The target is tartrate dehydratase from Thermotoga.

Target sequence: MIFLIVLKYPVSLNVIRKLKTGDVVYYTGKIVVMDRSVVDILEKYERYEGTKLYDLTGEIVVLGTFRKNKLQFQEMTEELLERLFLLGVNGVILERVRPFSATKRFSRVLFEPLEEIRGTRRVIYKTPDSKKLEELEVEKLVLRVVQDSSGKVYSKV

Starting minibinder: QDEAISLEEIQYFRRQFKRFRRELRRLKKAGNKEEYRKVQQKLFQAAEKYLDKLEKRGFSFSKFQ

This is the structural model for those sequences.
């Protein structure tokens, strides 16, 4: 039996916690695409003002940039992933996945795209040095759960 | 002359943030996506300017890059 998991924005934490390593999902809705330097801005603003400049709660996020309409992923670190989860992010899409401990600590998931990420782009903010925060609307984007909320890692054998 | 950020300047930025957020709520309810985006960009620009001034006035942050 082929399991078809359909996810639609917004994806609740309850749904996130039910996803298992190896699951293939068809995601429809918003993805937030942003440069890692934008994470610093969001954190600093909240630290000083006590309110969120841009609310990442419940979002699915990619750290990266578009170049010639192709999404280029930025490298993820354990510290940066933890910061994203502390900002309320529910899941992160990564191109090259290695194990991270933060998924278990925060009951969150990591995805790998099984196709090129495409959709309707909207630039929310552009820094003076051209780093961006963007929203990307996708339809039935094919993702694999590569690390689930219990910390299990997908093995490709 | 370089000046410390004043309480009045902080209050000015906070009034701007509050005004932008109020407008964003209104524009979202009205479904005006184009103007919503423009105001959102203004909020971010003001926030970045504010954070930059705070760093120059004796608060130490890693610079955005």
């Amino acid at each position: 039996m082929i399991f078809l998991i359909v996810l639609k924005y917004p994806v609740s934490l309850n749904v996130i916690r039910k996803l298992k390593t190896g699951d293939v999902v068809y995601y429809t809705g918003k993805i937030v695409v942003m440069d890692r330097s934008v994470v610093d801005i969001l954190e600093k603003y909240e630290r000083y003002e006590g309110t969120k400049l841009y609310d990442l709660t419940g979002e699915i996020v990619v750290l990266g940039t578009f170049r010639k309409n192709k999404l280029q992923f930025q490298e993820m670190t354990e510290e940066l992933l933890e910061r994203l989860f502390l900002l309320g992010v529910n899941g992160v899409i990564l191109e090259r996945v290695r194990p991270f401990s933060a998924t278990k600590r925060f009951s969150r998931v990591l995805f790998e795209p099984l196709e090129e990420i495409r959709g309707t782009r909207r630039v929310i903010y552009k820094t003076p040095d051209s780093k961006k925060l963007e929203e990307l609307e996708v339809e039935k984007l094919v993702l694999r759960v590569v690390q689930d909320s219990s910390g299990k890692v997908y093995s490709k054998v | 002359q370089d000046e410390a950020i004043s309480l009045e300047e902080i209050q000015y930025f906070r009034r701007q943030f509050k005004r932008f957020r109020r407008e964003l709520r209104r524009l979202k309810k009205a479904g005006n996506k184009e103007e919503y985006r423009k105001v959102q960009q203004k909020l971010f620009q003001a926030a970045e300017k504010y954070l930059d001034k705070l760093e120059k006035r004796g608060f130490s942050f890693s610079k955005f890059q």

Every structure and every change in binding described here is computed, not measured.

The first trial, E48V, is a predicted gain for binding. In the binder's second helix, Glu48 hydrogen-bonds to the target's Tyr125 and rests against Pro128. Valine gives up those contacts and settles against target Ile41 and Tyr125, which suggests that a compact, nonpolar side chain suits this spot better than a charged one. This design becomes the baseline for the next mutations.

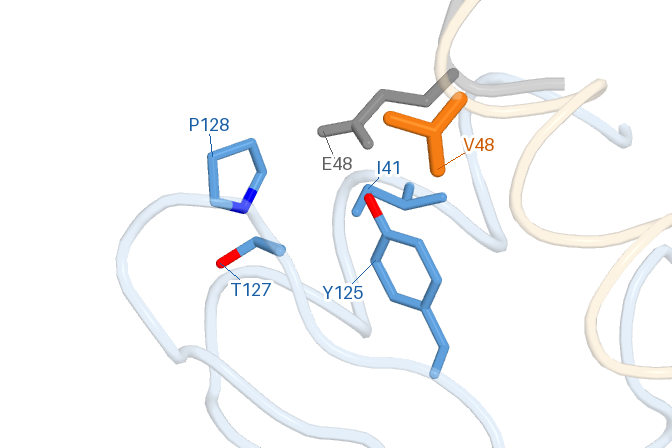
E48V beside target Ile41, Tyr125 and Pro128, with the old side chain in gray, the new one in orange and target residues in blue. The close-ups each come from a single predicted structure, whose polar contacts are dashed; the text follows the consensus of the predictions, so the two can differ.

Consider F17L together with V48Q. Relative to the baseline, predicted affinity is sharply lowered. In the binder's first helix, Phe17 lies against target Tyr45 and Glu49, while leucine reaches only Tyr45. Binder Gln48 trades the target's Ile41 for the same contacts glutamate made. Either loss of packing could be responsible, and neither mutation is kept.

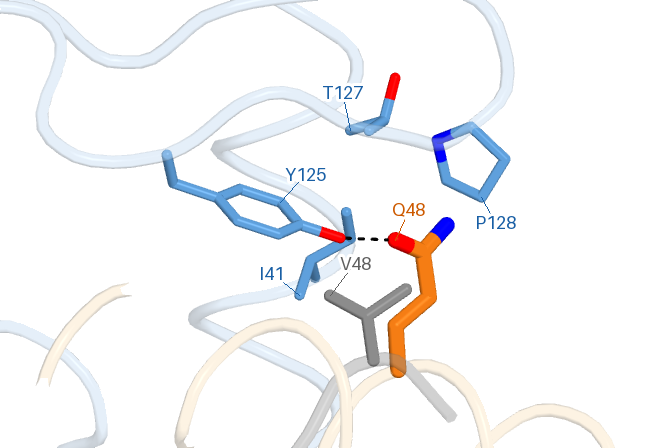
V48Q with target Ile41, Tyr125 and Pro128.

Next comes L54F, and the prediction is that it reduces binding. Leu54, in the binder's second helix, leans on the target's Tyr48, and phenylalanine does the same. The contacts don't explain the loss, though the larger, stiffer ring may fit less comfortably. Leucine stays.

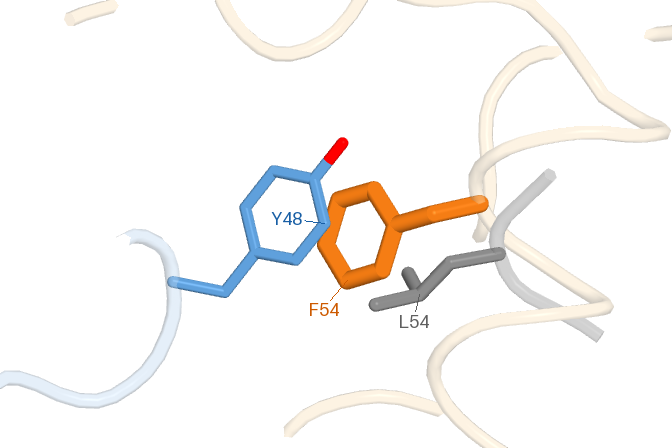
L54F next to target Tyr48.

F61Y is likely neutral for binding, relative to the baseline. Phe61 sits in a loop near the binder's end and touches target Tyr48. Tyrosine keeps that contact and also reaches target Arg47, with no evident benefit. Either ring seems acceptable here, and the baseline keeps phenylalanine.

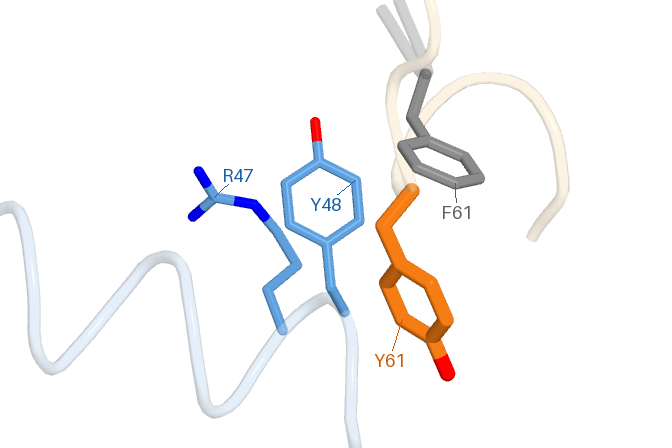
F61Y near target Arg47 and Tyr48, with the old binder laid onto the new pose.

With R14N and E55M, the complex is predicted to be much looser than with the baseline. Binder Arg14, in the first helix, forms a salt bridge with target Glu49 and a hydrogen bond to the backbone of Tyr48. Binder Glu55, in the second, pairs with target Lys44. Their uncharged replacements only graze the target. Losing the charge pairs is a plausible cause, though their shares can't be separated, and both mutations are dropped.

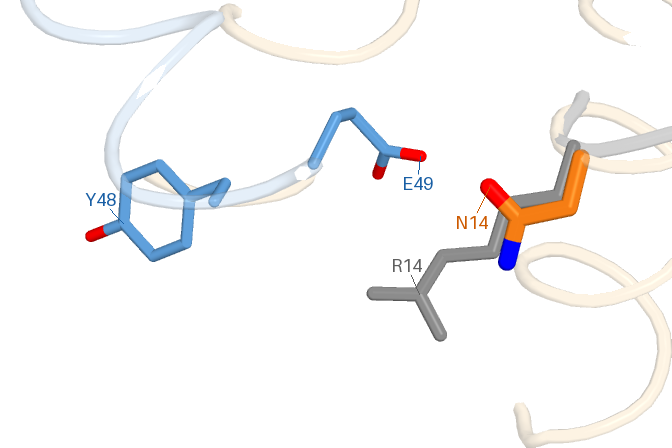
R14N with target Tyr48 and Glu49.

Q41Y plus F44N, set against the baseline, comes out far worse in the prediction. Both sit in the binder's second helix. Gln41 touches target Ile124 and hydrogen-bonds to the backbone of Val123, while Phe44 nestles among target Leu42, Leu53, Tyr54, Ile124, Tyr125 and Leu133. The mutant can't be placed reliably on the target, so its contacts are unknown. A small, polar asparagine seems a poor match for that greasy patch, but this trial doesn't isolate it. The baseline stands.

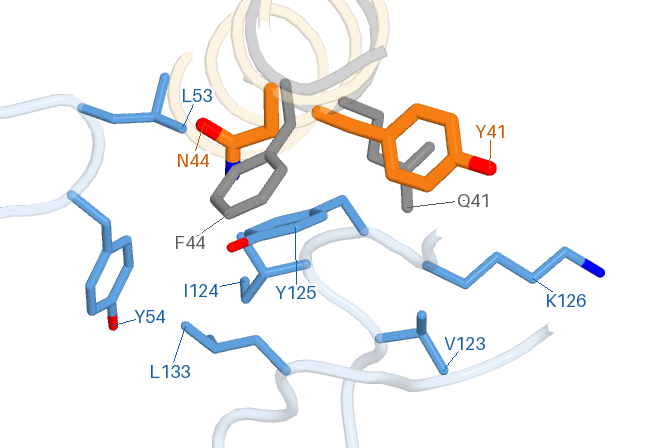
F44N and Q41Y with target Leu53, Tyr54, Val123, Ile124, Tyr125 and Leu133.

L54Y with E55I is a predicted loss for binding. Tyrosine at binder position 54 meets target Tyr48, as leucine does. Isoleucine at 55 still touches target Lys44 but can't form glutamate's salt bridge. A ring at 54 was already unfavorable alone, so the missing charge needn't be the whole explanation. Neither mutation is carried forward.

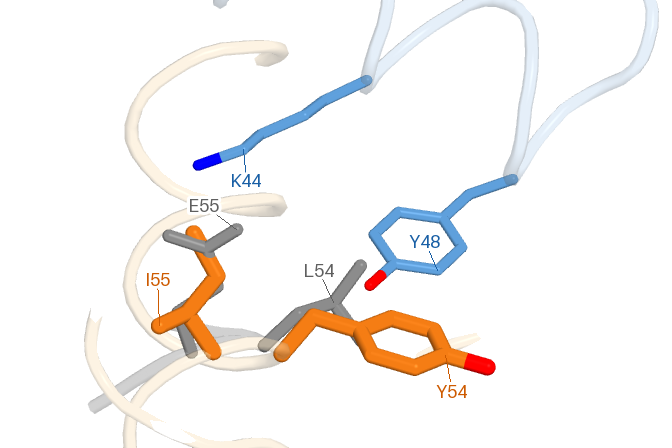
E55I and L54Y beside target Lys44 and Tyr48.

Now take L43Q and L51N, both in the second helix. Predicted affinity falls far below the baseline's. Binder Gln43 keeps leucine's contact with target Leu53. Binder Leu51 lies against target Lys44, Tyr45 and Tyr48, whereas asparagine lets go of Tyr45 and hydrogen-bonds to the backbone of Ile41. Elsewhere, binder Arg21 loses its hydrogen bond to target Tyr45, and binder Phe61 picks up target Arg47. Polar amides are probably poor substitutes for leucine on this surface, and the pair is discarded.

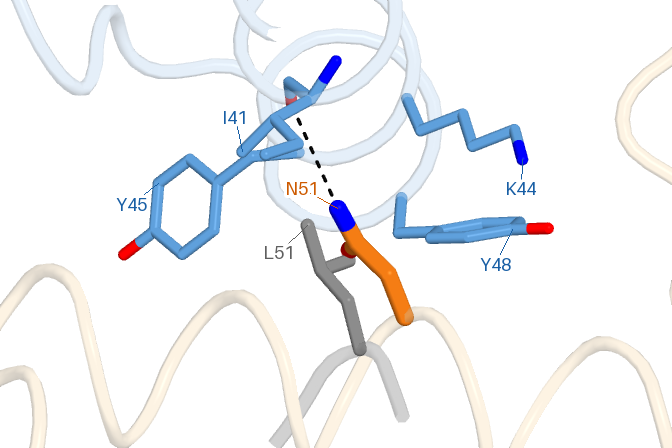
L51N among target Ile41, Lys44, Tyr45 and Tyr48.

The next trial combines A47L and V48F, and the prediction is greatly reduced binding. Binder Ala47 sits against target Tyr45 and Leu53, and its neighbor Val48 against target Ile41 and Tyr125. With both enlarged, no trustworthy bound arrangement emerges. Crowding is a reasonable guess, since extra bulk where a helix runs close to its partner can push the surfaces apart. The small residues stay.

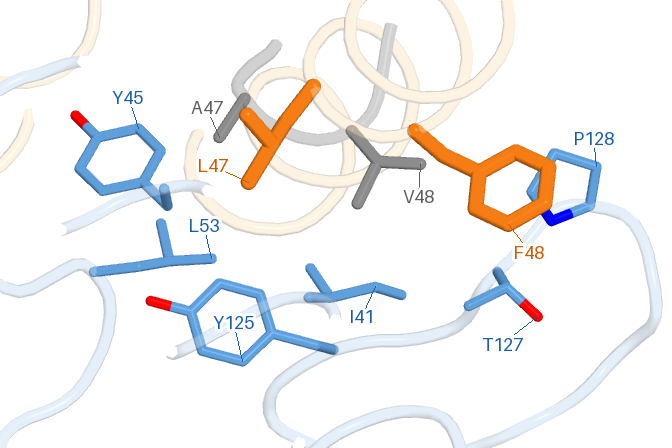
V48F and A47L with target Ile41, Tyr45, Leu53 and Tyr125.

R14Y with L51V is expected to be highly detrimental to binding, relative to the baseline. Binder Tyr14 just brushes target Glu49, without arginine's salt bridge or backbone hydrogen bond. Binder Val51 retains target Lys44, Tyr45 and Tyr48 as partners, and binder Phe61 gains target Arg47. This is another large drop involving Arg14, although the shorter valine may also fill its space less well. Neither is adopted.

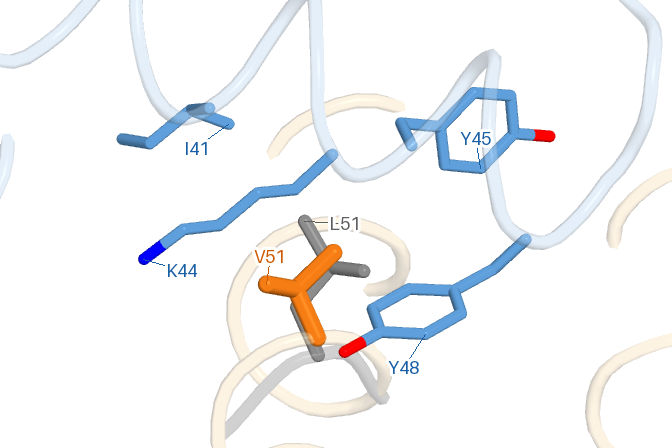
L51V among target Ile41, Lys44, Tyr45 and Tyr48.

The binder bearing R37Y and L43Y is predicted to form a tighter complex than the baseline does. Arg37, in the binder's second helix, puts a positive charge close to the target's Arg122. Tyrosine keeps that contact without the repulsion, reaches target Ile124 and hydrogen-bonds to Glu135. Binder Tyr43 holds on to target Leu53 while adding packing and a hydrogen bond with Tyr45. Either mutation or both could supply the gain, and together they enter the baseline.

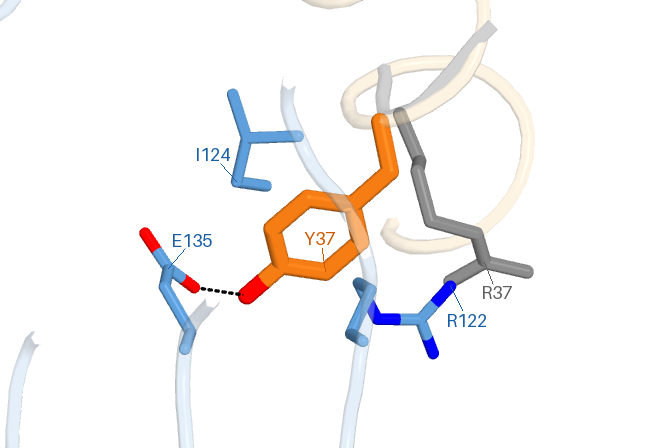
R37Y with target Arg122, Ile124 and Glu135.

F44M, against this new baseline, is computed to be about equivalent. Binder Phe44 here touches target Ile41, Leu42, Leu53, Tyr125 and Leu133, of which methionine keeps Leu53, Tyr125 and Leu133. Meanwhile, binder Tyr37 settles against target Glu135, and binder Gln40 hydrogen-bonds to the backbone of target Leu53. A long, flexible hydrophobic side chain can apparently stand in for the ring, but the baseline keeps phenylalanine.

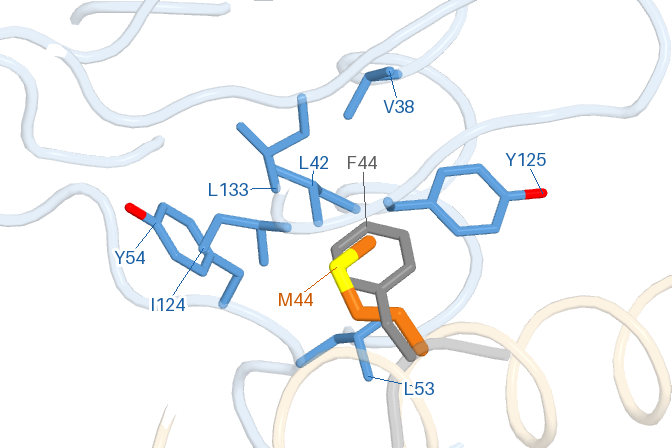
F44M among target Leu42, Leu53, Tyr54, Tyr125 and Leu133.

K63R is predicted to be binding-neutral. Lys63, in the binder's terminal loop, only skims target Arg47 and Tyr48. Arginine places its positive charge near that of Arg47 at no apparent cost, perhaps because this position is peripheral and free to move. Lysine remains.

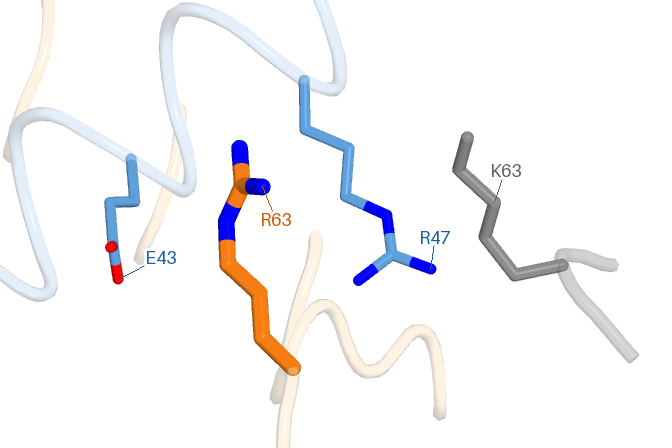
K63R near target Glu43 and Arg47, with the old binder laid onto the new pose.

Consider F44S alongside K63R. Modelled affinity is far lower than the baseline's. Of the target residues around binder Phe44, serine touches only Tyr125, and binder Arg63 makes no lasting contact. Binder Gln40 swaps its contact with target Tyr54 for a hydrogen bond to the backbone of Leu53, and binder Val48 gains target Pro128. Since K63R alone was neutral, serine is the likely culprit, presumably leaving the hydrophobic patch unfilled. Both mutations are set aside.

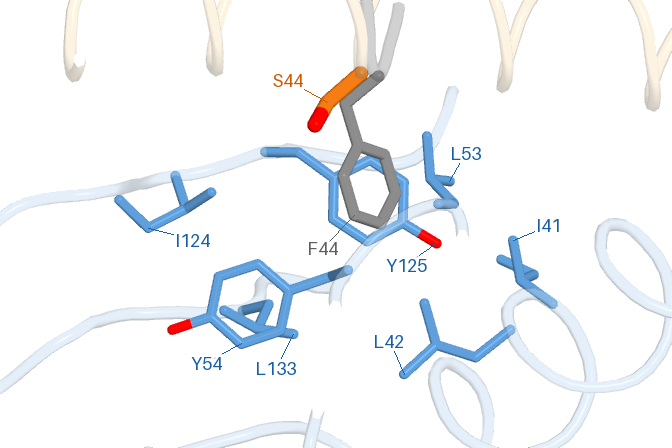
F44S among target Ile41, Leu42, Leu53, Tyr125 and Leu133.

For A47E, the predicted call is a severe reduction in binding. The binder's alanine tucks its methyl group against target Tyr45 and Leu53, and with glutamate the model finds no dependable way to seat the binder. Added size, a buried charge or both could be at fault. Limited room would also fit the earlier trial containing A47L. Alanine is retained.

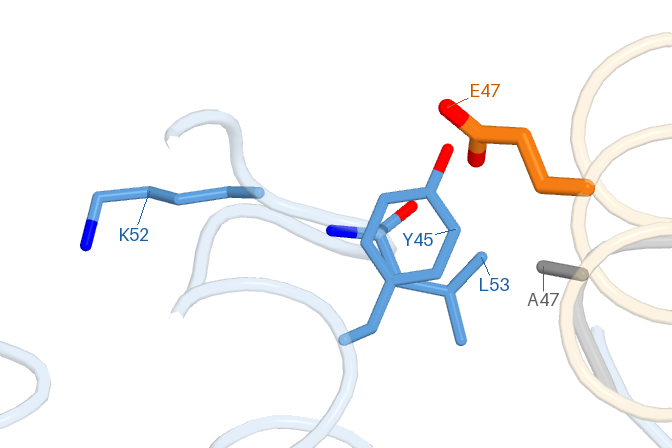
A47E with target Tyr45, Lys52 and Leu53.

Q41Y with L51I is expected to benefit binding, relative to the baseline. Binder Tyr41 keeps glutamine's contact with target Ile124, adds Tyr125, and hydrogen-bonds to the backbone of Lys126 in place of Val123. Binder Ile51 has the same partners as leucine. Nearby, binder Phe44 gains target Tyr54 and Ile124, while binder Tyr37 loses its hydrogen bond to target Glu135.

The ring's broader contact is an appealing explanation, but isoleucine's shape may help too. Both mutations join the baseline. That Tyr41 is accommodated here also points to F44N as the main problem in their earlier pairing.

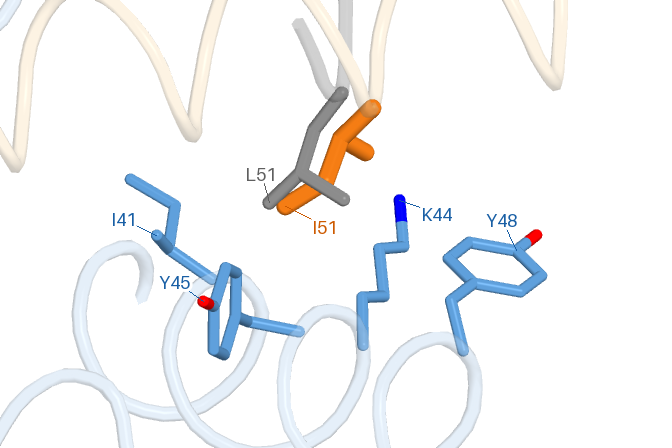
L51I among target Ile41, Lys44, Tyr45 and Tyr48.

With F17I and E34Q, the modelled complex is much looser than with the baseline. Binder Ile17, like leucine before it, touches target Tyr45 but misses Glu49. Glu34, in the binder's second helix, forms a salt bridge with target Arg122, whereas glutamine finds no stable partner. Binder Arg21 gains a hydrogen bond to target Thr51, but binder Arg14, Tyr37 and Gln40 lose their respective links to the target's Tyr48 backbone, Ile124 and Tyr54. The missing ring and the missing charge could both matter, and the baseline is unchanged.

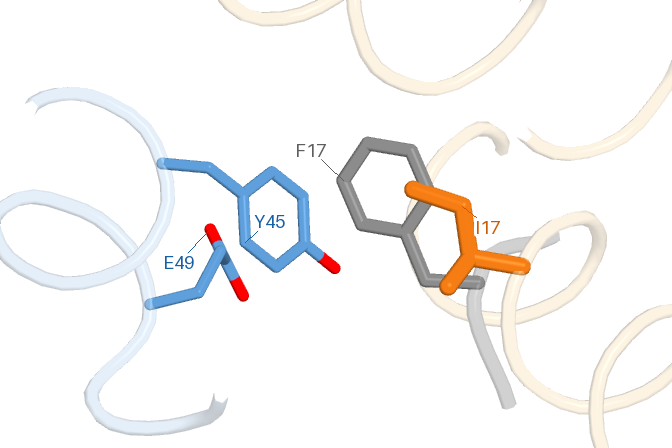
F17I beside target Tyr45 and Glu49.

F44M, tried on the current baseline, again comes out about equivalent in predicted binding. Methionine keeps target Leu53, Tyr125 and Leu133 but gives up Leu42, Tyr54 and Ile124. Binder Tyr37 regains its hydrogen bond to target Glu135, and binder Gln40 exchanges contact with target Ile124 for a hydrogen bond to the backbone of Leu53. These adjustments may offset the lost packing. Phenylalanine stays.

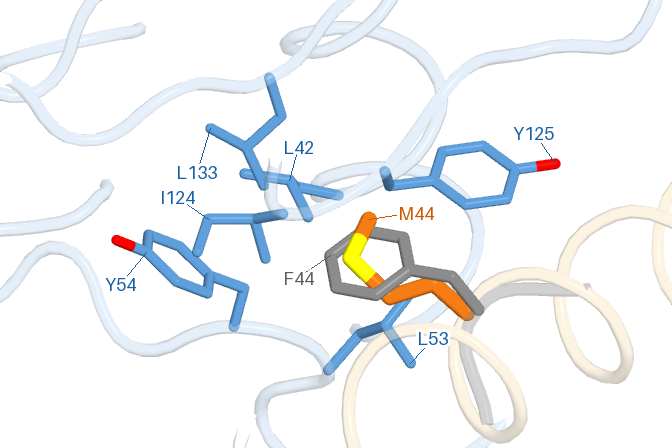
F44M with target Leu42, Leu53, Tyr54, Ile124, Tyr125 and Leu133.

The best design overall carries R37Y, Q41Y, L43Y, E48V and L51I. It is predicted to bind far better than the starting binder, and its interface is modelled with confidence.

Final sequence: QDEAISLEEIQYFRRQFKRFRRELRRLKKAGNKEEYYKVQYKYFQAAVKYIDKLEKRGFSFSKFQ

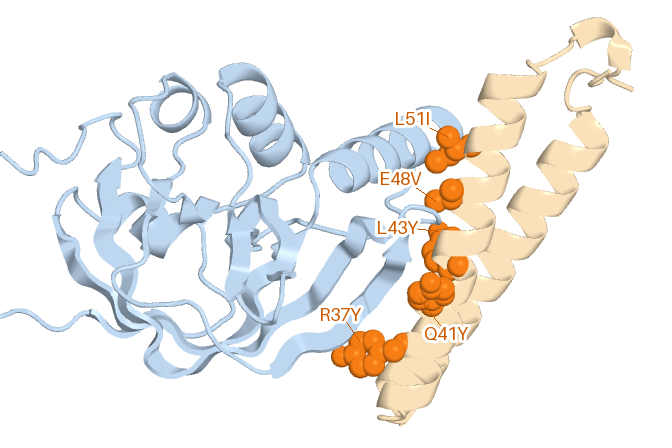
The whole final complex, with the target in pale blue, the binder in pale orange and side chains that differ from the start as orange spheres.

For this target, the predictions favor a hydrophobic face on the binder's second helix, with each side chain sized to its place. Position 44 needs a large nonpolar residue, phenylalanine or methionine, against target Leu53, Tyr125 and Leu133. Alanine suits position 47, beside target Tyr45 and Leu53, and valine suits 48, beside target Ile41 and Tyr125. Isoleucine or leucine at 51 and leucine at 54 cover the target helix around Tyr48. Tyrosines at binder positions 37, 41 and 43 extend this face with rings that can also hydrogen-bond, although each arrived as part of a pair.

Around that core, the predictions favor keeping complementary charges: binder Arg14 with target Glu49, binder Glu55 with target Lys44, and binder Glu34 with target Arg122. They also favor binder Phe17 spanning target Tyr45 and Glu49. The evidence for all of these comes from paired mutations. Conservative swaps at binder loop positions 61 and 63 make little predicted difference.

The changes to avoid in the binder, going by these predictions, are small polar residues at 44, bulk or charge at 47, and aromatic rings at 54. Less certainly, they also include polar or bulky residues at 48, polar or shorter ones at 51, and mutations that remove the ring at 17 or break the surrounding salt bridges.